# Mutating a minibinder against an Acinetobacter DeoR-type protein

The target is an HTH deoR-type domain-containing protein from Acinetobacter: MTDNENEHVKLAIRITDMLCQLNEGKALDTKQLAEQYGVSKRTIQRDINERLMVALPMLGLNEQGLYTLPDNYLGQLNDDDIRHFSMLSGVSDLFPNMDRQFLRRILNENAKSVYESKGQFNEDGTKFKALFERLEPAILNRHKITLYYKGGYHLLEPYKLINHRSCWYLAAVKDEKLKAYRLSFVKDVVVHNDQPIFQHSKEILTQLEAEESIWFGQDKQEAILTISAEVADHFRQRSLLPLQQIVKEMDNGALLISSQYVSSLQLLSLIRYWMPHIHVVSPDSLQSELMDGLKAYIN

The starting design is a 73-residue minibinder: MEEEIREHFRKIKRAPQANQRVEIATMFFNLLAEGLAKTPEEEREFREWYLNLMREEGFSDEVVERVRRITES

Predicted complex (target, then binder):
């Protein structure tokens, strides 16, 4: 790498670091930047005039003589950002079109007369603000953490924050195994910014992507169930059972469904909710457990 | 060079919005390419190296592909 190439790389880093600072809401002081980067003030002024201001025409001086951007310039949402938010919040398919113009209409004070949401129950996420502010950078920057969780300390490699059934979890590796930690049970977190970073494992990332729930790495069992014709439409309209797959529609309108589960308690609670419309074809152990519970209830 | 670029990527990743990370990483690519890639073929090779380095540093596939799309146009 030549000296000219080294100087060009330093220029590129300098320019984009100034953009990073502006993006954080900081004002640029040319004297301070010259000292920080080890260059002349004239060099910084040239960088700003010939590179930054060309890319950011609204960059200008404030009353103190420092370069700033208007408050509302950075962080504006585009349609891709809106789609990303709708996917994370679980509303991406709720409305026919989730774009900026639609959001403007539903945020209008008159939208209350047209739209209403009922039946939602969510864990209050506002109490996790401090945890999110520490965990998100740790995940992004690949820092290990120590979590004070349910009375113990856990050294973890954090991977993702997951909302599952209205609860927040941290997916993290402990002792080479991916586990889920419910944020409501976290009392404290220490981020190890001064330690070597870890690498996200491809195997762990594949495991995260493949799992619909927070029960990572646990063996799943398959249940084969019949659903009566009377309620079959509910199961056609949406997935109500863990990893639900409709195997066959019977001539009488009933469904044969495959469901994969980790805990029999999970699946049995759903079967009991729909009683008597779900019958267990297999495994026999699940059927026996269901029957034992029903016998106990009756007695 | 590589290590300096990796260190700078870690600063860029701190931007809280994907749109911000894409914008900054795109500007960084264009500035680097001005001095390091003199032909269109060199730029394509440099782009692949740059995007792979972004993946290694933990940028999401969405951000990496948006940077690719913008810098190829």
């Amino acid at each position: 790498m030549t000296d000219n190439e080294n100087e060009h790389v330093k220029l590129a880093i300098r320019i984009t670091d100034m953009l990073c600072q502006l993006n954080e809401g900081k004002a640029l002081d040319t004297k301070q930047l010259a000292e920080q980067y080890g260059v002349s003030k004239r060099t910084i002024q040239r960088d700003i005039n010939e590179r930054l201001m060309v890319a950011l025409p609204m960059l200008g001086l404030n009353e103190q003589g420092l370069y700033t951007l208007p408050d509302n310039y950075l962080g504006q949402l585009n349609d891709d950002d809106i789609r990303h938010f709708s996917m994370l919040s679980g509303v991406s398919d709720l409305f026919p079109n989730m774009d900026r113009q639609f959001l403007r209409r539903i945020l209008n004070e008159n939208a209350k007369s047209v739209y209403e949401s009922k039946g939602q129950f969510n864990e209050d996420g506002t109490k996790f603000k401090a945890l999110f502010e520490r965990l998100e950078p740790a995940i992004l920057n690949r820092h290990k953490i120590t979590l004070y969780y349910k009375g113990g300390y856990h050294l973890l490699e954090p991977y993702k924050l997951i909302n599952h059934r209205s609860c927040w979890y941290l997916a993290a590796v402990k002792d080479e195994k991916l586990k889920a930690y419910r944020l409501s049970f976290v009392k404290d977190v220490v981020v190890h910014n001064d330690q070597p970073i870890f690498q996200h494992s491809k195997e762990i990332l594949t495991q995260l992507e493949a799992e619909e729930s927070i029960w990572f790495g646990q063996d799943k069992q398959e249940a084969i169930l019949t659903i009566s014709a009377e309620v079959a439409d509910h199961f056609r309209q949406r997935s109500l059972l863990p990893l639900q797959q409709i195997v066959k529609e019977m001539d009488n309108g009933a469904l044969l469904i495959s469901s994969q589960y980790v805990s029999s308690l999970q699946l049995l609670s759903l079967i009991r909710y729909w009683m008597p419309h779900i019958h267990v074809v297999s495994p026999d152990s699940l059927q026996s457990e269901l029957m034992d519970g029903l016998k106990a209830y009756i007695n | 060079m590589e290590e300096e670029i990796r260190e700078h990527f870690r600063k860029i990743k701190r931007a809280p919005q994907a749109n911000q990370r894409v914008e900054i990483a795109t500007m960084f690519f264009n500035l680097l390419a001005e001095g390091l890639a003199k032909t269109p073929e060199e730029e394509r090779e440099f782009r692949e190296w740059y995007l792979n380095l972004m993946r290694e540093e933990g940028f999401s596939d969405e951000v990496v592909e948006r940077v690719r799309r913008i810098t190829e146009s």

The site centres on a helix near the target's N-terminus, where V9, A12, I13, I15, T16, L19 and C20 form a largely apolar stripe. The binder lays its first two helices against it, with I24, M27, F28, L31 and L32 of helix 2 doing much of the packing. Around the edges, binder K11 pairs with target D17, binder E34 pairs with target R51, and binder Q20 hydrogen-bonds to target N23.

Plausible as they may look, all the structures and binding effects here are computed, not measured. Each mutation is made in the binder, on the best design so far, which we call the incumbent.

1. L31I alters a helix 2 leucine that lies against target A12, I15 and R51 and hydrogen-bonds through its backbone to target H8. The prediction puts this mutant about level with the incumbent, so the starting design stays. Isoleucine keeps the backbone bond and trades target R51 for L11, suggesting that either aliphatic shape can cover this patch.

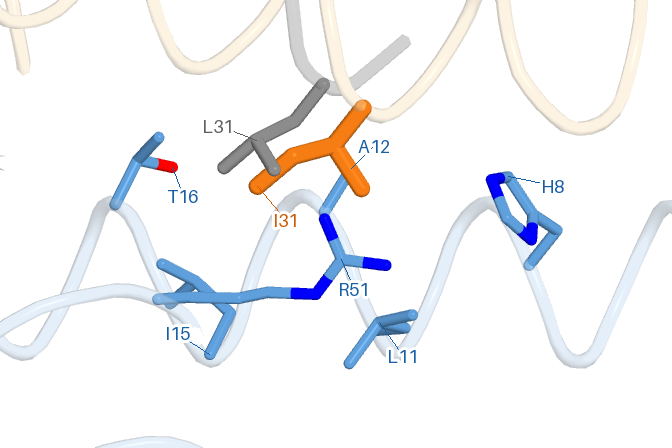
L31I beside target H8, L11, A12, I15 and R51, with the old side chain gray, the new one orange and target residues blue. Only one of the repeated predictions is pictured each time, with dashes for its possible hydrogen bonds; the text follows the consensus of the predictions, so the two can differ.

2. R10N replaces a helix 1 arginine that only grazes target N141. Computationally, the mutant binds comparably to the incumbent, and it is not kept. Asparagine finds no lasting partner, and binder M27 slips off target I15. The arginine was probably contributing little.

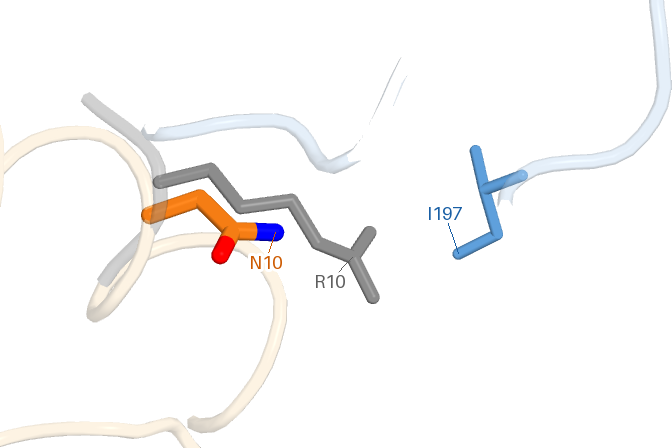
R10N, shown with target I197.

3. Q17N shortens a loop glutamine that brushes target G75, Q76 and L77. With this mutation, binding is expected to hold roughly steady, and the incumbent stands. Asparagine makes only a glancing contact with target L74. The hydrogen bond from binder Q20 to target N23 disappears, apparently at little cost.

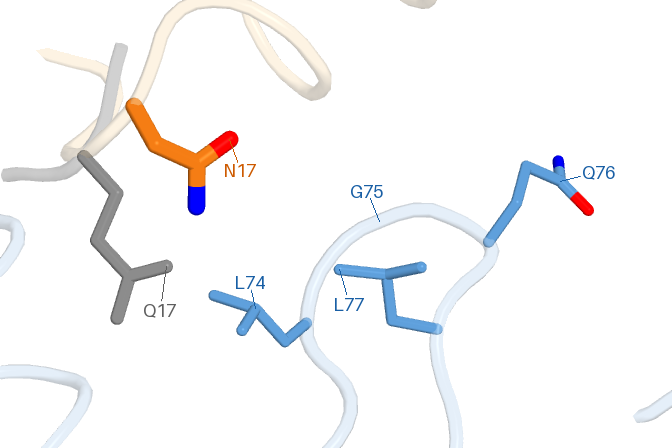
Q17N near target L74, G75, Q76 and L77.

4. H8L replaces a helix 1 histidine that rests on target I13, T16 and D17 and hydrogen-bonds to T16. The mutant gains predicted affinity and becomes the incumbent. Leucine covers the same residues without the hydrogen bond, so an apolar side chain, cheaper to strip of water, may suit this spot better. Adjustments elsewhere could also contribute: binder E4 now meets target I13, binder I12 meets target T16, and binder R14 forms a salt bridge with target E24, while binder M27 leaves target I15 and T16.

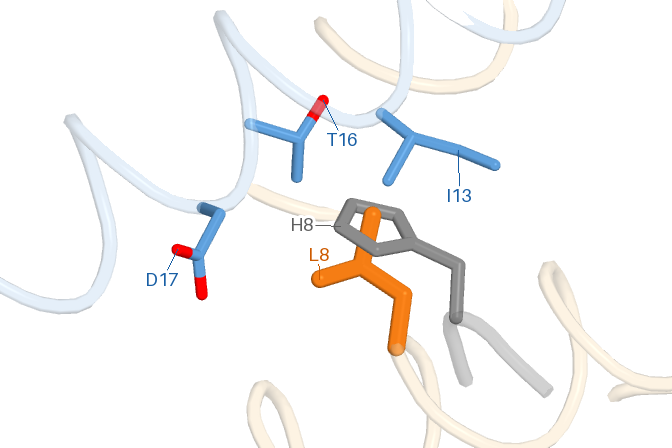
H8L against target I13, T16 and D17.

5. M1V changes the binder's first residue, which touches the target's own M1. Modelled binding is on par with the incumbent, so methionine stays. Valine keeps that contact and adds target V9, while binder E62 comes close to the similarly charged target D80. These effects may offset each other, or the chain end may simply matter little.

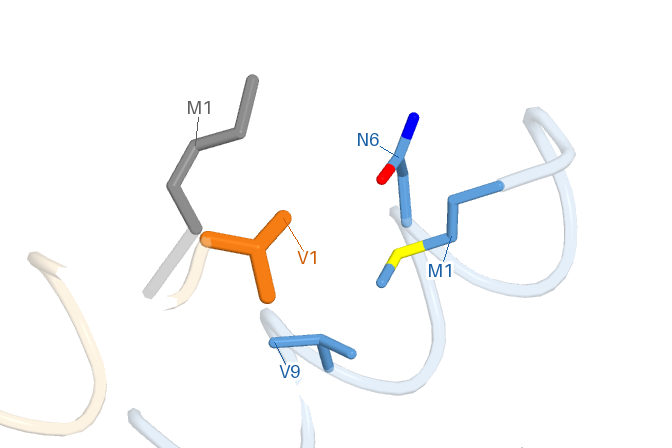
M1V with target M1, N6 and V9.

6. I24A trims a helix 2 isoleucine seated against target L19 and N23. In the computation, the mutant compares very unfavorably with the incumbent and is dropped. Alanine scarcely reaches target T16 and L19, the binder shifts, and binder Q20 loses its hydrogen bonds to target N23 and the backbone of target L74. The bulk of isoleucine probably helps set the position of helix 2.

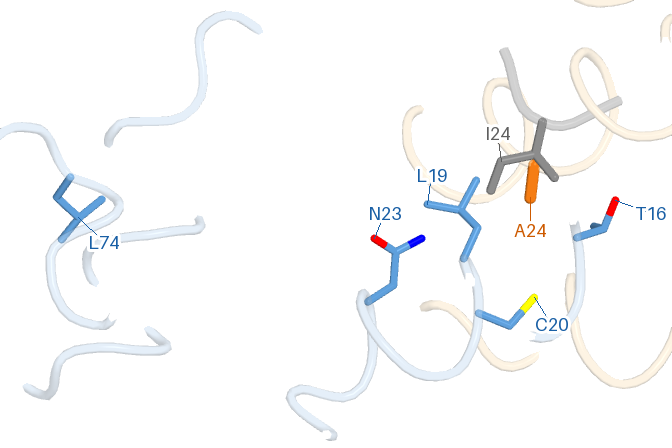
I24A among target T16, L19, C20, N23 and L74.

7. I24S puts a small polar residue in place of that same isoleucine, against target L19 and N23. With serine here, predicted binding is reduced, and isoleucine stays. Serine hydrogen-bonds to target N23, while binder Q20 loses its own bond to that residue. The new bond may be why serine costs less than alanine, but it does not appear to make up for the missing apolar packing.

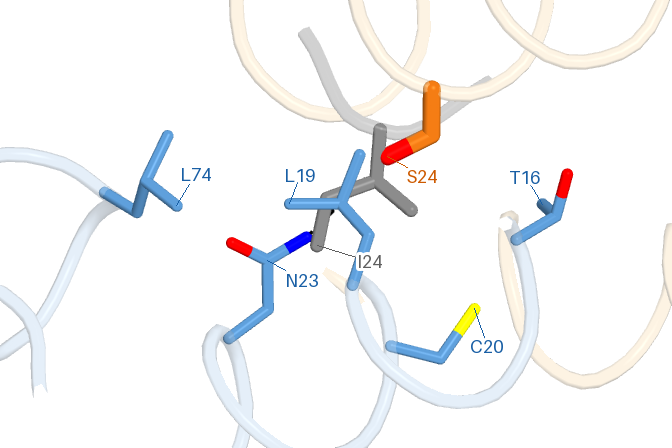
I24S among target T16, L19, C20, N23 and L74.

8. R10I returns to the helix 1 arginine, which has no persistent target contact in the incumbent. The mutant keeps about the same predicted affinity and is not carried forward. Isoleucine does not engage the target either. Taken with R10N, this suggests that the position lies outside the working interface.

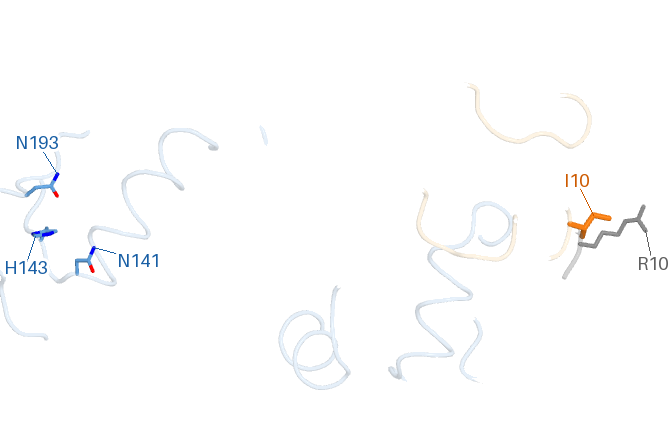
R10I, shown with target N141, H143 and N193.

9. Q17S replaces the loop glutamine, now lightly touching target G75, Q76, L77 and D81. The prediction is a looser binder than the incumbent, so glutamine remains. Serine retains only a faint contact with target D81, and binder M27 loses target A55. Perhaps serine is too short to follow the target's surface as the amides do, though asparagine was tried on an earlier design and such light contacts explain little.

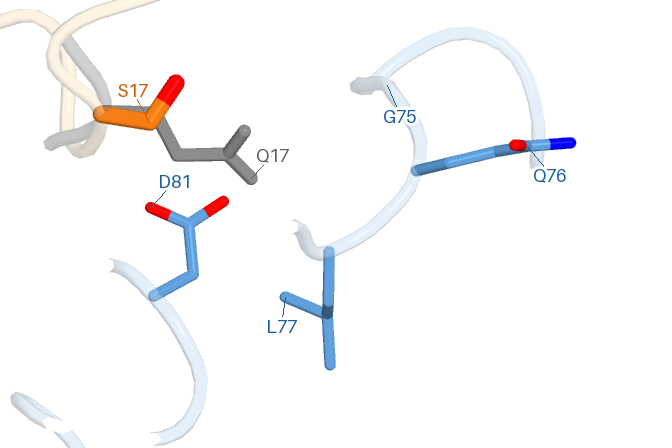
Q17S near target G75, Q76, L77 and D81.

10. E4K reverses the charge of a helix 1 glutamate that leans on target I13. Computed binding compares unfavorably with the incumbent, and the mutation is set aside. Lysine still leans on I13, so the contacts do not account for the loss.

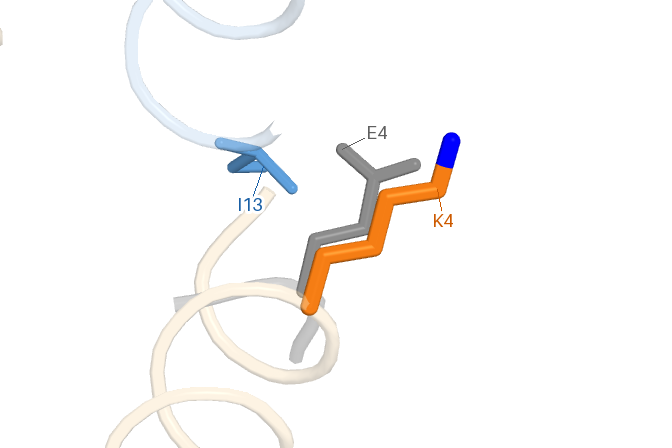
E4K beside target I13.

11. I12S replaces a helix 1 isoleucine in contact with target T16. With this change, binding is expected to fall sharply, and the incumbent is retained. Serine merely skims target C20, and helix 2 suffers too: binder Q20 loses its bond to the backbone of target L74, binder I24 leaves target N23, and binder M27 leaves target A55. Losses this widespread suggest that isoleucine braces the binder's helices as well as touching the target.

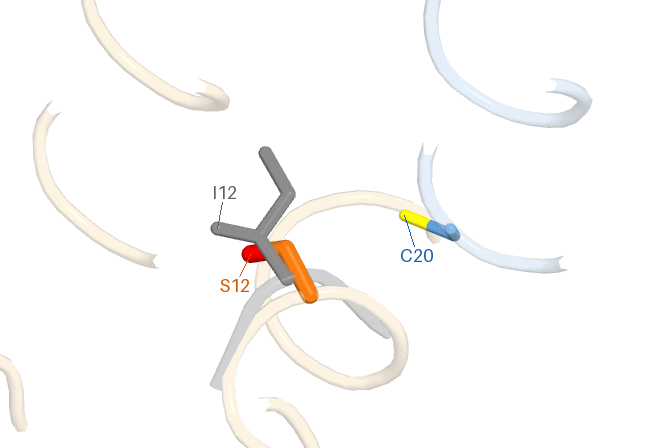
I12S near target C20, with the old binder superimposed on the new pose.

12. E4Y puts an aromatic ring in place of the glutamate beside target I13. This mutant loses predicted affinity and is discarded. Tyrosine preserves the I13 contact, as lysine did, so again the contacts offer no explanation. Both mutations remove a negative charge, which might help electrostatically or stabilize the start of helix 1.

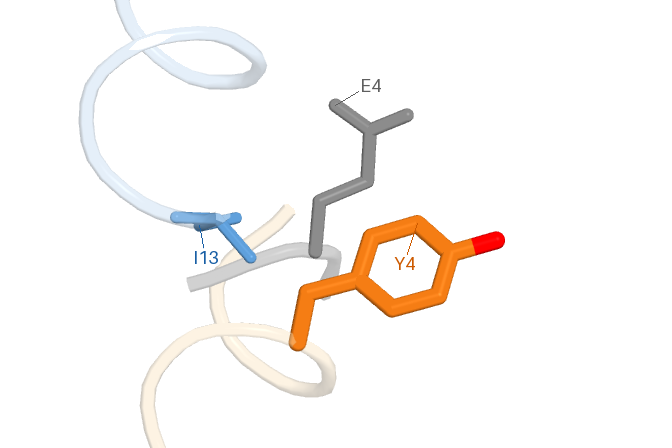
E4Y beside target I13.

13. K11L substitutes leucine for the helix 1 lysine that forms a salt bridge with target D17. The mutant is predicted to bind far more loosely than the incumbent and is not kept. It cannot be placed reliably on the target, so there are no new contacts to read. A likely cause is that leucine leaves the aspartate without its countercharge.

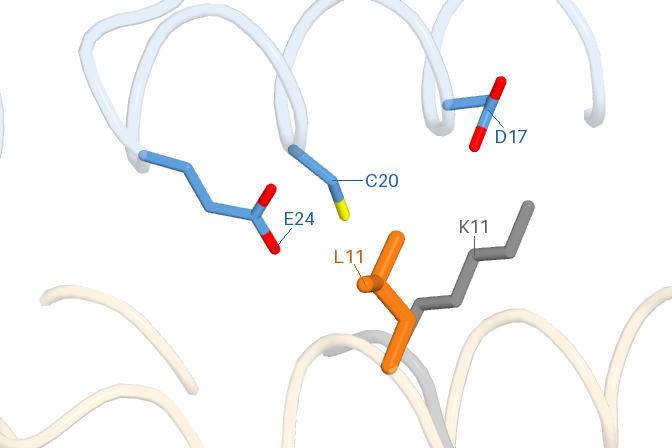
K11L laid onto the earlier design's pose, with target D17, C20 and E24.

14. K11I exchanges the same lysine, the partner of target D17, for a β-branched side chain. Computationally, it binds much less favorably than the incumbent, and lysine stays. Again no trustworthy pose emerges. The same result from two aliphatic shapes points to the lost charge and reach more than to branching.

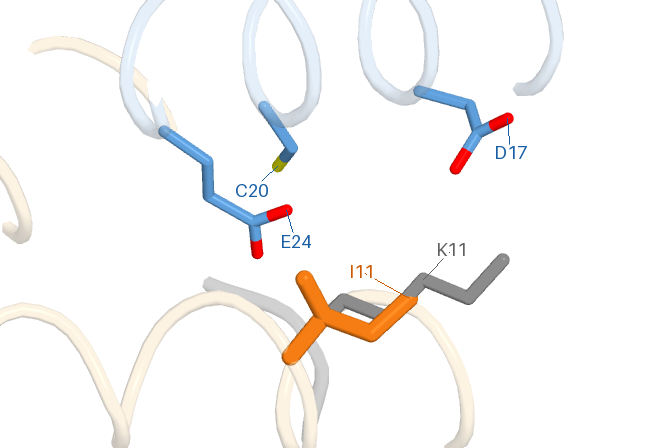
K11I laid onto the earlier design's pose, with target D17, C20 and E24.

15. E23F replaces a helix 2 glutamate that only just reaches target L74. With phenylalanine here, predicted binding is enhanced, and this mutant, which also carries H8L, becomes the incumbent. The ring settles among target L19, L56, L74, L77, I82 and F85, a hydrophobic pocket that presumably had little to offer a carboxylate. The binder shifts, so that its Q17 hydrogen-bonds to target N72 and its N19 lies against target G75 and bonds to that residue's backbone. Binder Q20 gives up its bond to the backbone of target L74.

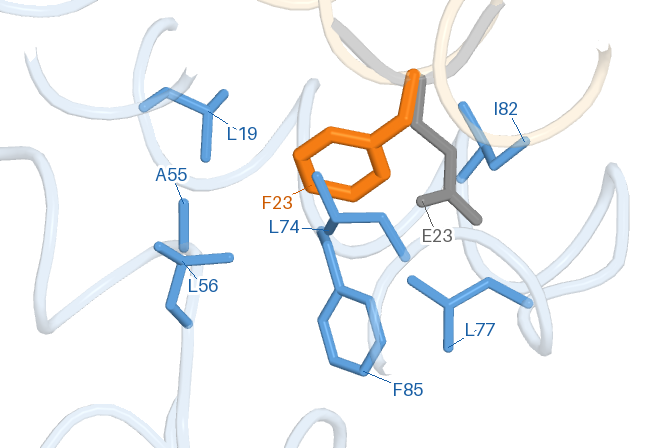
E23F among target L19, L56, L74, L77, I82 and F85, with the old binder superimposed on the new pose.

16. R69K changes a helix 4 arginine that forms a salt bridge with target D79. The mutant loses modelled affinity, so arginine is retained. Lysine keeps the charge but makes no stable target contact, and the links from binder Q17 and N19 to target N72 and G75 vanish. Charge alone seems insufficient; the bridge may need arginine's length and broad guanidinium group.

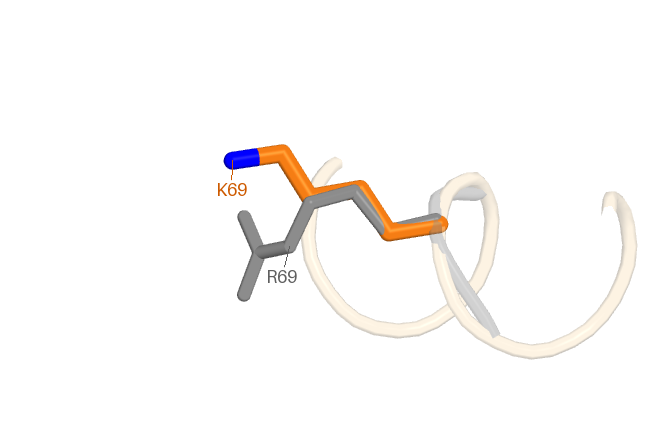
R69K with the old binder superimposed on the new pose and no target residue near enough to draw.

17. R66Q puts a neutral amide in place of another helix 4 arginine paired with target D79. Its computed binding is weaker than the incumbent's, and it is not adopted. Glutamine finds no steady partner, and binder Q17 and N19 again lose their hold on target N72 and G75. The shared pattern suggests that both arginines help maintain the pose that allows those contacts.

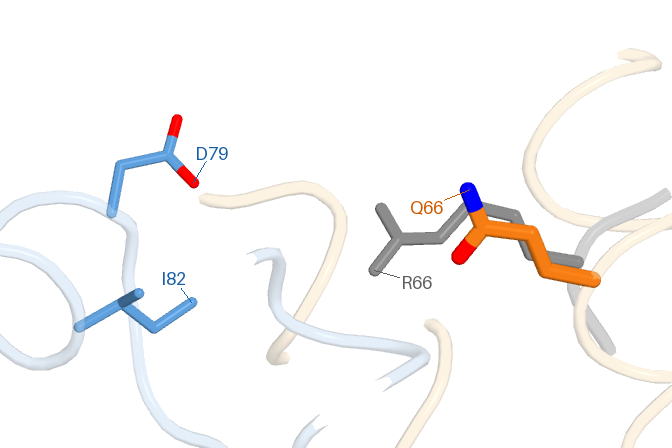
R66Q near target D79 and I82.

The best design overall carries H8L and E23F, and is predicted to bind far better than the start, with a confidently modelled interface: MEEEIRELFRKIKRAPQANQRVFIATMFFNLLAEGLAKTPEEEREFREWYLNLMREEGFSDEVVERVRRITES

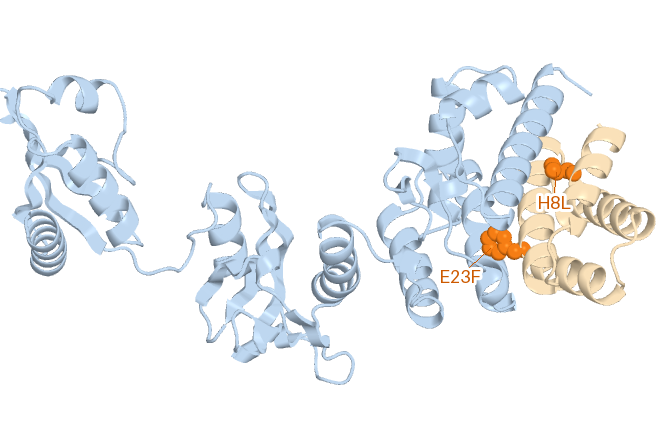
The final complex, with the target pale blue, the binder pale orange and the side chains that differ from the start as orange spheres.

What the predictions favor against this target is a well-filled apolar interface with salt bridges at its margins. On the binder, that means leucine at position 8 over target I13 and T16, and phenylalanine at 23 in the pocket lined by target L19, L56, L74, L77, I82 and F85. It also means substantial aliphatic side chains, here isoleucines, at 12 and 24. Binder F28, L31 and L32 continue the packing around target A12; of these only position 31 was varied, and it accepts isoleucine too.

At the margins, the predictions favor binder K11 opposite target D17, and binder R66 and R69 opposite target D79. Binder R14 and E34 also pair with target E24 and R51, respectively, though neither was mutated. Glutamate at binder position 4 and an amide at 17 are preferred for less obvious reasons, while positions 1 and 10 tolerate the substitutions tried.

By the same predictions, the changes to avoid in the binder are small side chains at 12 or 24, aliphatic replacements for K11, and shorter substitutes for R66 or R69, even the charge-preserving lysine at 69. Added hydrophobicity appears to pay where it meets apolar target surface, and to cost heavily where it displaces the partner of target D17.